# Editing a minibinder against a Chitinophagaceae cytochrome c

The target is cytochrome c from a Chitinophagaceae bacterium.

Target sequence: MRFFYSIAISVVMISCNNSSGKQAGNKINPNIDAAGLYSMHCASCHKCDIDFTGPSLKGAADRWKDPELMYEFIRNPISVIQKDSYAAELQKKYKTVMIPSMLSREEIDAVLDYCNNQ

Starting binder: NEEKEELKRFFQETLEGMQNFYIEVQRAFREAFKENPGNSGEFKKAFREFQRGVQELLKELMELEEELLQ

Computed backbone of the complex, before any changes:
């Protein structure tokens, strides 16, 4: 009596070496009023080109090792201070807690681009 | 010690509560801007003054926590 089937296993080695995991700045949406968002959400504590109540916003994205933490910090600063040493250093240096801003990633990118060009 | 841990928790919860309250006010303010864009200048000024007030309050809470936990 013969039983069914030898299982032939073709092992497909999938080398997923695409480098699409790089953090990339999104293109700036020209329909976003970046100057208005900066004025409404940021200008009370930040200047674009010099330190003020908080650090200057020009070059800010480059100071974060993990850009995802920057976006999270802007939306939930108290949580990020508890888990990230750079955020904790900012709070100690400026002796305050950043106020959260409910901005989308696109809106944050637009504001930081605006400040980079001031 | 246990008293310091309770105090740390109290400040953490207070700061998070204030952050959450500010987020709700910010959301309401953005909705009001969408409905009344013609008067946005005075609304923006009032909101920025509110932001500064909240930031100063958070700063004062952090300074008090530092003093009490030294």
């Amino acid at each position: 009596m013969r039983f069914f089937y030898s299982i032939a296993i073709s092992v497909v080695m999938i080398s997923c070496n695409n480098s699409s995991g790089k953090q990339a700045g999104n293109k700036i949406n020209p329909n976003i009023d970046a100057a208005g968002l900066y004025s409404m959400h940021c200008a009370s504590c930040h200047k674009c080109d010099i330190d003020f109540t908080g650090p200057s916003l020009k070059g800010a994205a480059d100071r974060w090792k993990d850009p995802e933490l920057m976006y999270e910090f802007i939306r939930n600063p108290i949580s990020v201070i508890q888990k990230d040493s750079y955020a904790a250093e900012l709070q100690k240096k400026y002796k305050t807690v950043m106020i959260p801003s409910m901005l989308s990633r696109e809106e944050i990118d637009a504001v930081l681009d605006y400040c980079n060009n001031q | 010690n246990e008293e310091k841990e309770e105090l740390k928790r109290f400040f953490q919860e207070t700061l998070e509560g204030m952050q959450n309250f500010y987020i709700e006010v910010q959301r309401a303010f953005r909705e009001a801007f969408k409905e009344n864009p013609g008067n946005s200048g005075e609304f923006k000024k009032a909101f920025r003054e509110f932001q500064r007030g909240v930031q100063e309050l958070l700063k004062e809470l952090m300074e008090l926590e530092e003093e009490l936990l030294q």

All structures and effects described here are computed, and none has been measured in an experiment.

## Y22F and M62Y

With Y22F and M62Y, the mutant is level with the starting design in the prediction. F22 rests on the target's I99 and P100 just as the tyrosine does, so that contact seems not to need a hydroxyl. Y62 keeps methionine's contacts with target Q91 and T96 but trades V97 for K95. The starting design remains the template.

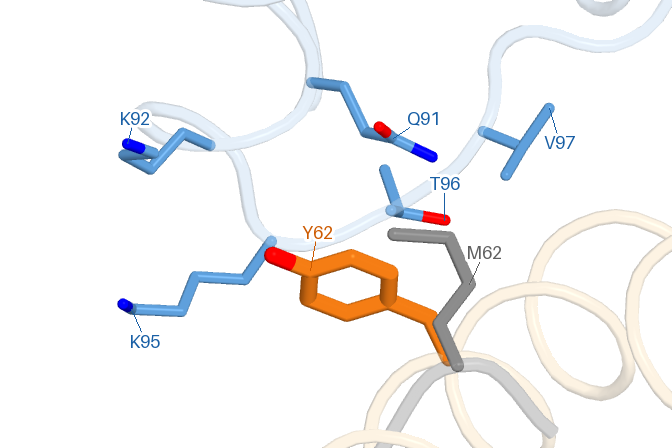
M62Y beside target Q91, K95, T96 and V97, with the old side chain gray, the new one orange and target residues blue. Only one of the repeated predictions is pictured each time, with dashes for its possible hydrogen bonds; only those that persist from model to model count as bonds in the text.

## L68A

L68A leaves the modelled interaction essentially unchanged. Neither side chain at this spot near the end of helix 2 makes steady contact with the target, which probably explains the indifference. The edit is not kept.

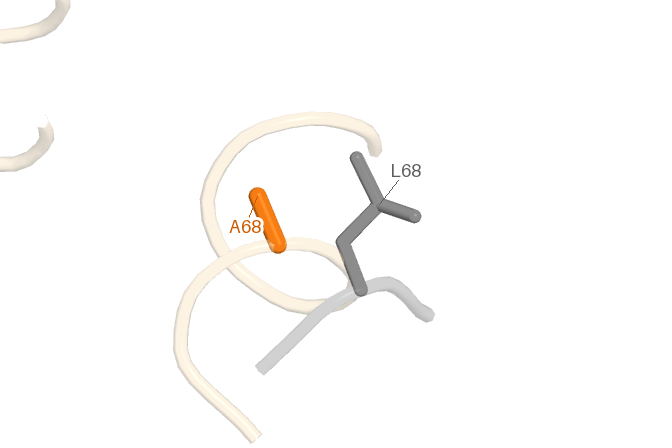
L68A, with no target residue close enough to draw.

## E16D and Y22D

Together, E16D and Y22D are predicted to destabilize the complex severely, leaving no reliable binding pose. In the template, binder E16 only grazes target I78, while Y22 covers I99 and P100. Putting a short, charged side chain against that nonpolar patch is the likelier problem, though the edits are not separated. Both are dropped.

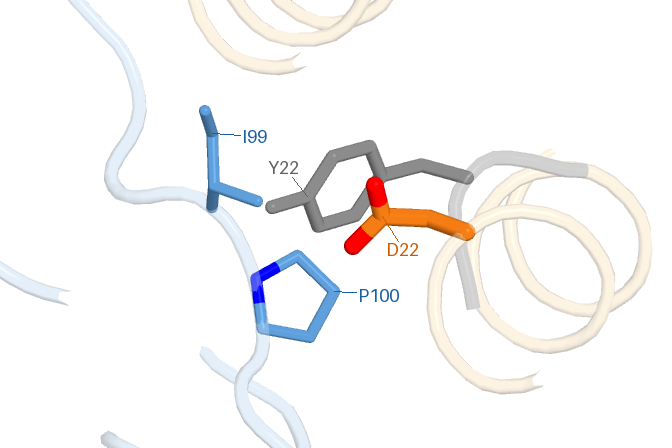
Y22D next to target I99 and P100.

## Q12T and M62Y

The Q12T, M62Y mutant comes out ahead in the prediction and becomes the template. T12 gives up glutamine's hydrogen bond to target Q82 and only brushes that residue. Y62 again lies against target Q91, K95 and T96, and binder Q55 picks up target T53. Since M62Y brought no gain alongside Y22F, the tyrosine cannot simply take the credit.

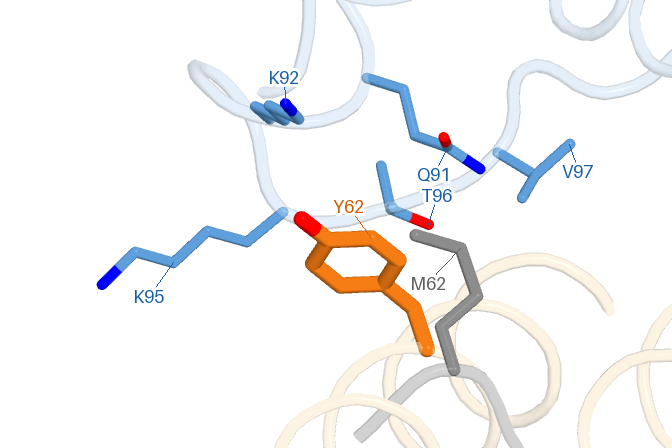
M62Y among target Q91, K92, K95, T96 and V97.

## Y22R and L58N

The modelled interaction gets much weaker with Y22R and L58N, and the binder has no dependable placement. Both edits put polar groups at hydrophobic contacts: Y22 on target I99 and P100, and L58 on target V97. Burying a charge or an amide without a partner is costly, so either could be responsible. The template stays.

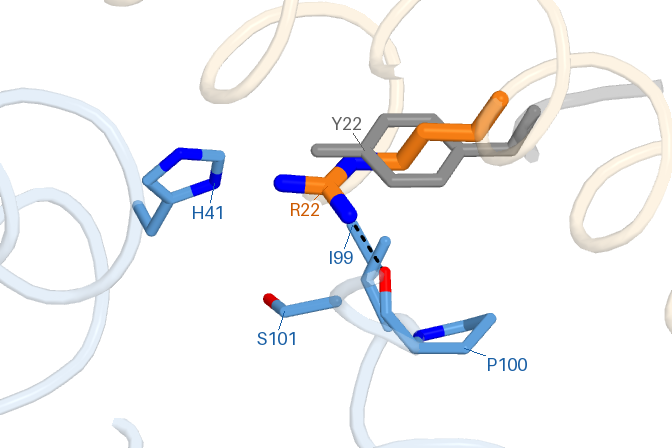
Y22R near target H41, I99, P100 and S101.

## R52H and Y62D

R52H with Y62D falls far behind in the prediction and is discarded. No trustworthy pose remains, so only the old contacts offer clues. Binder R52 hardly reaches target S44, whereas Y62 spreads across Q91, K95 and T96. Aspartate probably cannot replace that broad surface, even with a target lysine nearby.

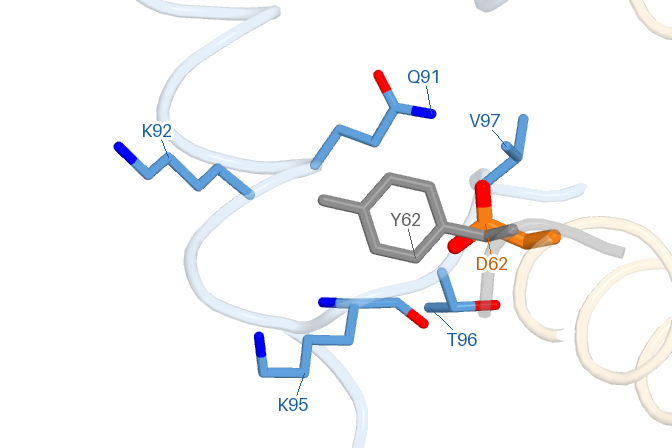
Y62D with target Q91, K95 and T96.

## I23L

I23L makes no real difference to the predicted stability. Leucine sits on target P100 and M102 just as isoleucine does, suggesting that either branching pattern fits. The template keeps I23.

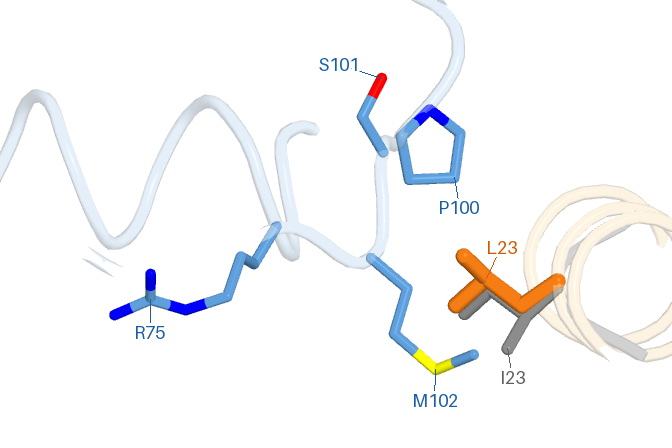
I23L beside target P100, S101 and M102, with the old binder overlaid on the new pose.

## L15Y

On its own, L15Y is predicted to stabilize the complex, and it joins the template. The partners of this helix 1 position are still target I78 and V97. The larger ring plausibly covers these two hydrophobic side chains more fully than leucine can.

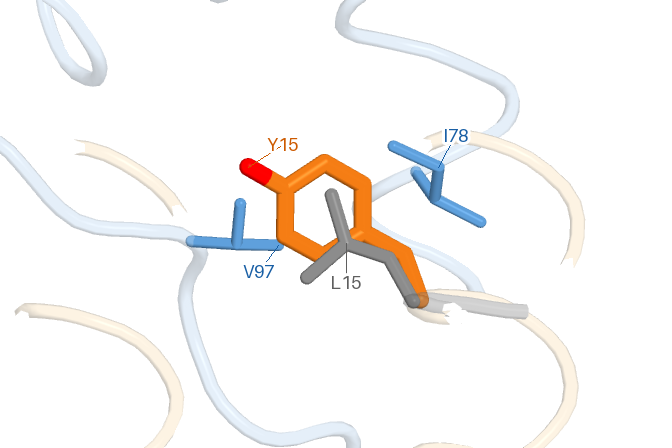
L15Y against target I78 and V97.

## F47V, K59Q and Y62P

Combining F47V, K59Q and Y62P makes the modelled interaction far weaker, with no convincing pose. In the template, F47 leans on target M40, K59 has a backbone hydrogen bond with target T96, and Y62 covers target Q91, K95 and T96. Two aromatic rings disappear at once, and proline is likely to disrupt helix 2. The blame cannot be divided, and none of the edits is kept.

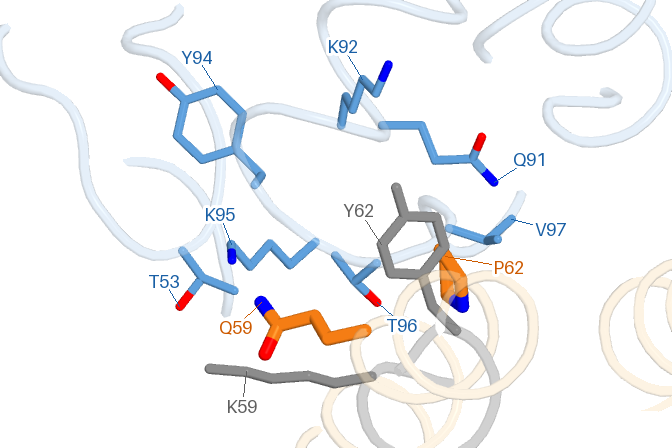
Y62P and K59Q overlaid on the template's pose, near target Q91, K95 and T96.

## F47A and V54S

The mutant carrying F47A and V54S comes out behind in the prediction. A47 still touches target M40 and S54 still touches target I99, but both offer less nonpolar surface. New contacts elsewhere, including binder R27 on target M102 and binder L58 on target I99, apparently do not compensate. The template is unchanged.

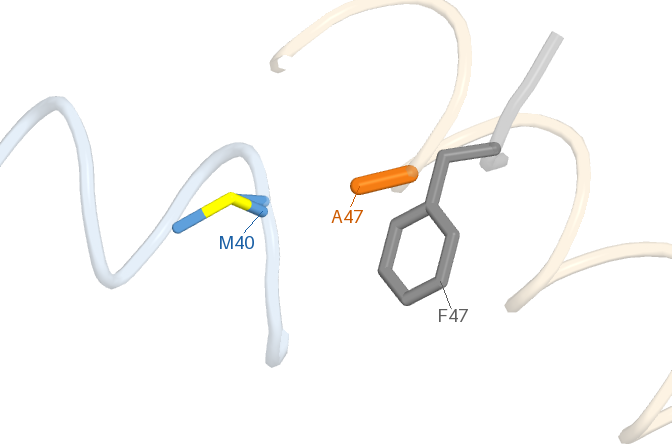
F47A beside target M40.

## R30K and R48V

With R30K and R48V, the modelled interaction gets stronger, and both are carried forward. Position 30 loses its salt bridge to target E107, with the lysine just skimming M102. Position 48 loses its hydrogen bond to target S39, with the valine lightly touching S39, M40 and S44. These contacts do not explain the gain, but they suggest that neither polar link is essential.

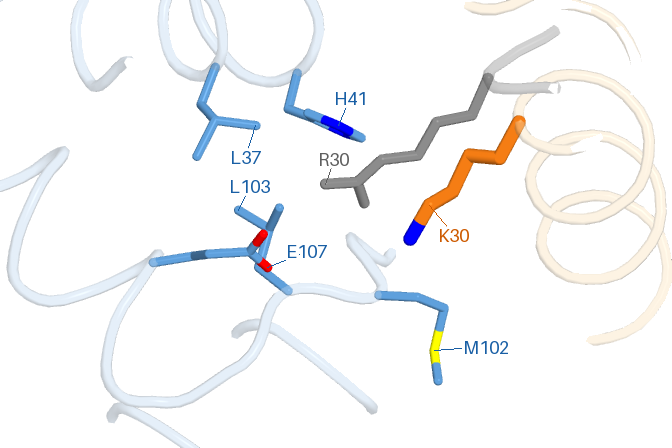
R30K near target H41, M102 and E107.

## Y22F and Q26E

Y22F plus Q26E is predicted to stabilize the complex, giving a new template. F22 preserves the packing on target I99 and P100. E26 keeps glutamine's contact with target M102, including the hydrogen bond to its backbone, but lets go of H41 and the P100 backbone. Farther away, binder E66 forms a salt bridge with target K95. The earlier mutant containing Y22F showed no gain, which hints at Q26E without isolating it.

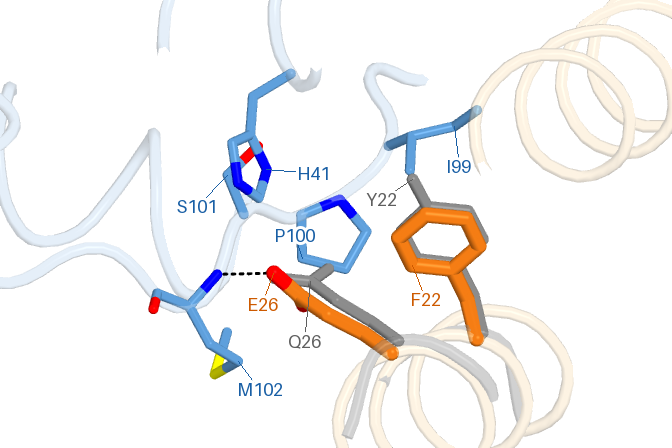
Q26E and Y22F along target H41, I99, P100, S101 and M102.

## I23L, V48I and V54F

The I23L, V48I, V54F mutant moves ahead in the prediction and takes over as the template. I48 and F54 bring more hydrophobic bulk to their existing target partners, M40 and I99 respectively. L23 stays on target P100 and shifts from M102 to S101. Binder E26 and T12 gain hydrogen bonds to target H41 and Q82, while some contacts go, including binder L58 on target V97. I23L alone was neutral earlier, so the two enlarged side chains are the more plausible source of the gain.

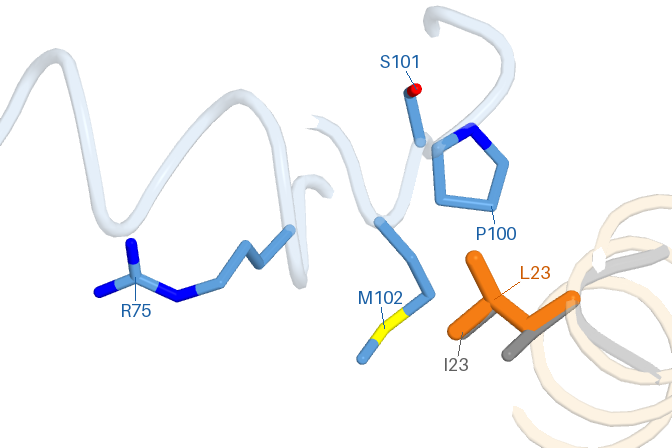
I23L near target P100, S101 and M102, with the old binder superposed on the new pose.

## F21M

The prediction is about the same after F21M, and the edit is left out. Although position 21 neighbors the binder's F22, neither phenylalanine nor methionine here holds a steady target contact.

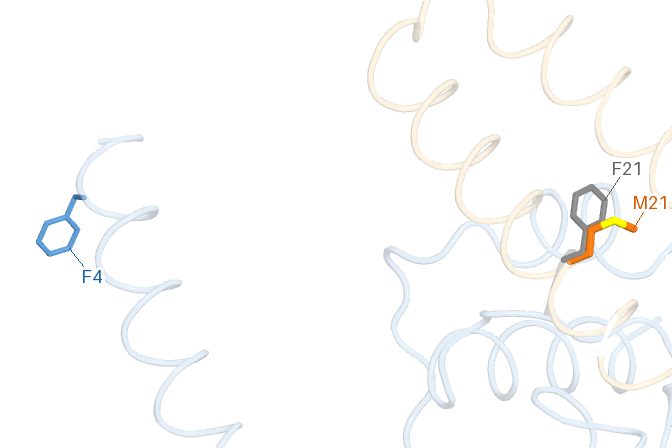
F21M with target F4.

## E16L, F22Y and Q51R

E16L, F22Y and Q51R together are predicted to destabilize the complex greatly, so all are rejected. L16 settles on target I78, and Y22 retains I99 and P100. R51 keeps the hydrogen bonds to the target backbone at M40 and H41 and presses against H41, but loses glutamine's bond to S44. Binder E26 also loses its hydrogen bond to H41. Tyrosine at 22 served in earlier templates, so a bulky arginine disturbing this polar network is a reasonable suspect, though unproven.

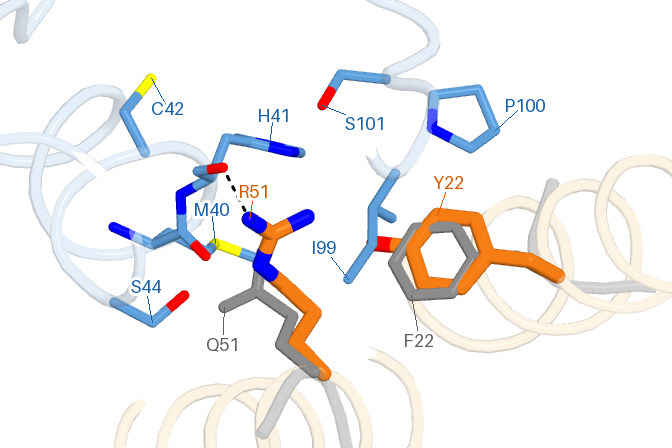
Q51R and F22Y with target M40, H41, S44, I99 and P100.

## E31R and G53A

E31R with G53A neither strengthens nor weakens the modelled interaction appreciably. Neither position has a lasting target contact before or after, so the charge reversal and the added methyl group seem to have little to act on. The template stays as it is.

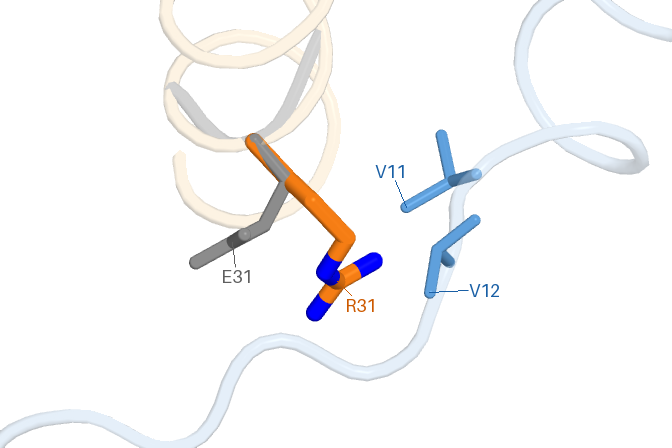
E31R with target V11 and V12, the old binder overlaid on the new pose.

## F33I and L68A

The modelled interaction strengthens with F33I and L68A, and both are kept. I33 takes over the ring's contact with target M40, while A68 remains clear of the target. L68A was neutral on the starting design, which points toward isoleucine fitting M40 better. The contacts alone do not show why, since binder T12 and K44 lose hydrogen bonds to target Q82 and S39.

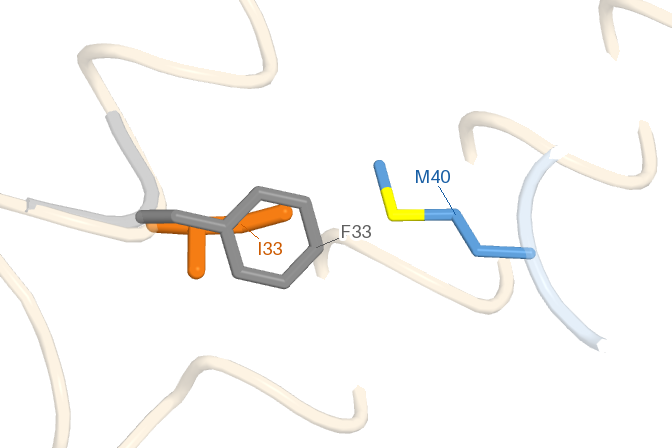
F33I against target M40.

## Y15E and E65D

Y15E and E65D put the mutant behind the template in the prediction, and neither is retained. E15 still reaches target I78 but loses V97, and D65 gives up a faint contact with target Q91. Binder E16 gains a contact with I78, apparently to little benefit. Replacing a ring with a charge on this hydrophobic patch is the likely cost, consistent with the earlier gain from L15Y.

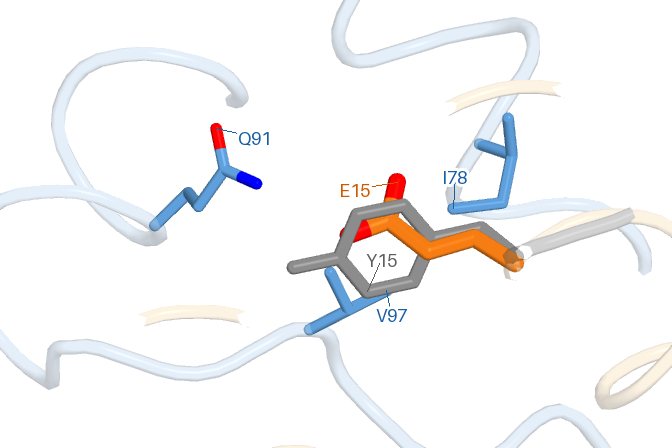
Y15E near target I78, Q91 and V97, with the old binder superposed on the new pose.

## The resulting design

The best design overall is the template left by F33I and L68A. It comes out far ahead of the start in the prediction, with a confidently modelled interface. Relative to the start, it carries Q12T, L15Y, Y22F, I23L, Q26E, R30K, F33I, R48I, V54F, M62Y and L68A.

Final binder: NEEKEELKRFFTETYEGMQNFFLEVERAFKEAIKENPGNSGEFKKAFIEFQRGFQELLKELYELEEEALQ

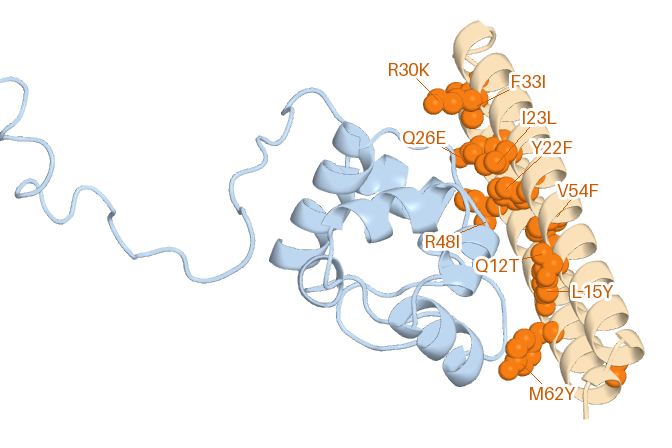
The whole final complex, with the target pale blue, the binder pale orange and side chains that differ from the start as orange spheres.

## What this target wants

The predictions favor hydrophobic coverage of target I78 and the loop from V97 to M102. Binder Y15 spans I78 and V97 and is the one gain traced to a single edit. An aromatic ring at 22 covers I99 and P100, and leucine or isoleucine at 23 sits on P100. Binder F54 and L58 meet I99 from the other helix, while Y62 lies along target Q91, K95 and T96. Target M40 forms another hydrophobic anchor, surrounded by binder I33, F47 and I48 along with K44.

Between these patches, the favored design uses polar side chains with specific partners. Binder Q19, never varied here, hydrogen-bonds to target N76 and the I78 backbone. Binder E26 bonds to target H41, S101 and the M102 backbone, Q51 to target S44 and the H41 backbone, and Q55 to target T96. The starting design's polar links from positions 12, 30 and 48 appear dispensable, and positions 21, 31, 53 and 68 tolerate the edits tried.

The predictions disfavor mutants with a charge at 15 or 22, small or polar side chains at 47, 54 or 58, aspartate or proline at 62, or arginine at 51. Each of these was tried alongside other edits, so treat them as likely liabilities whose individual costs are unknown.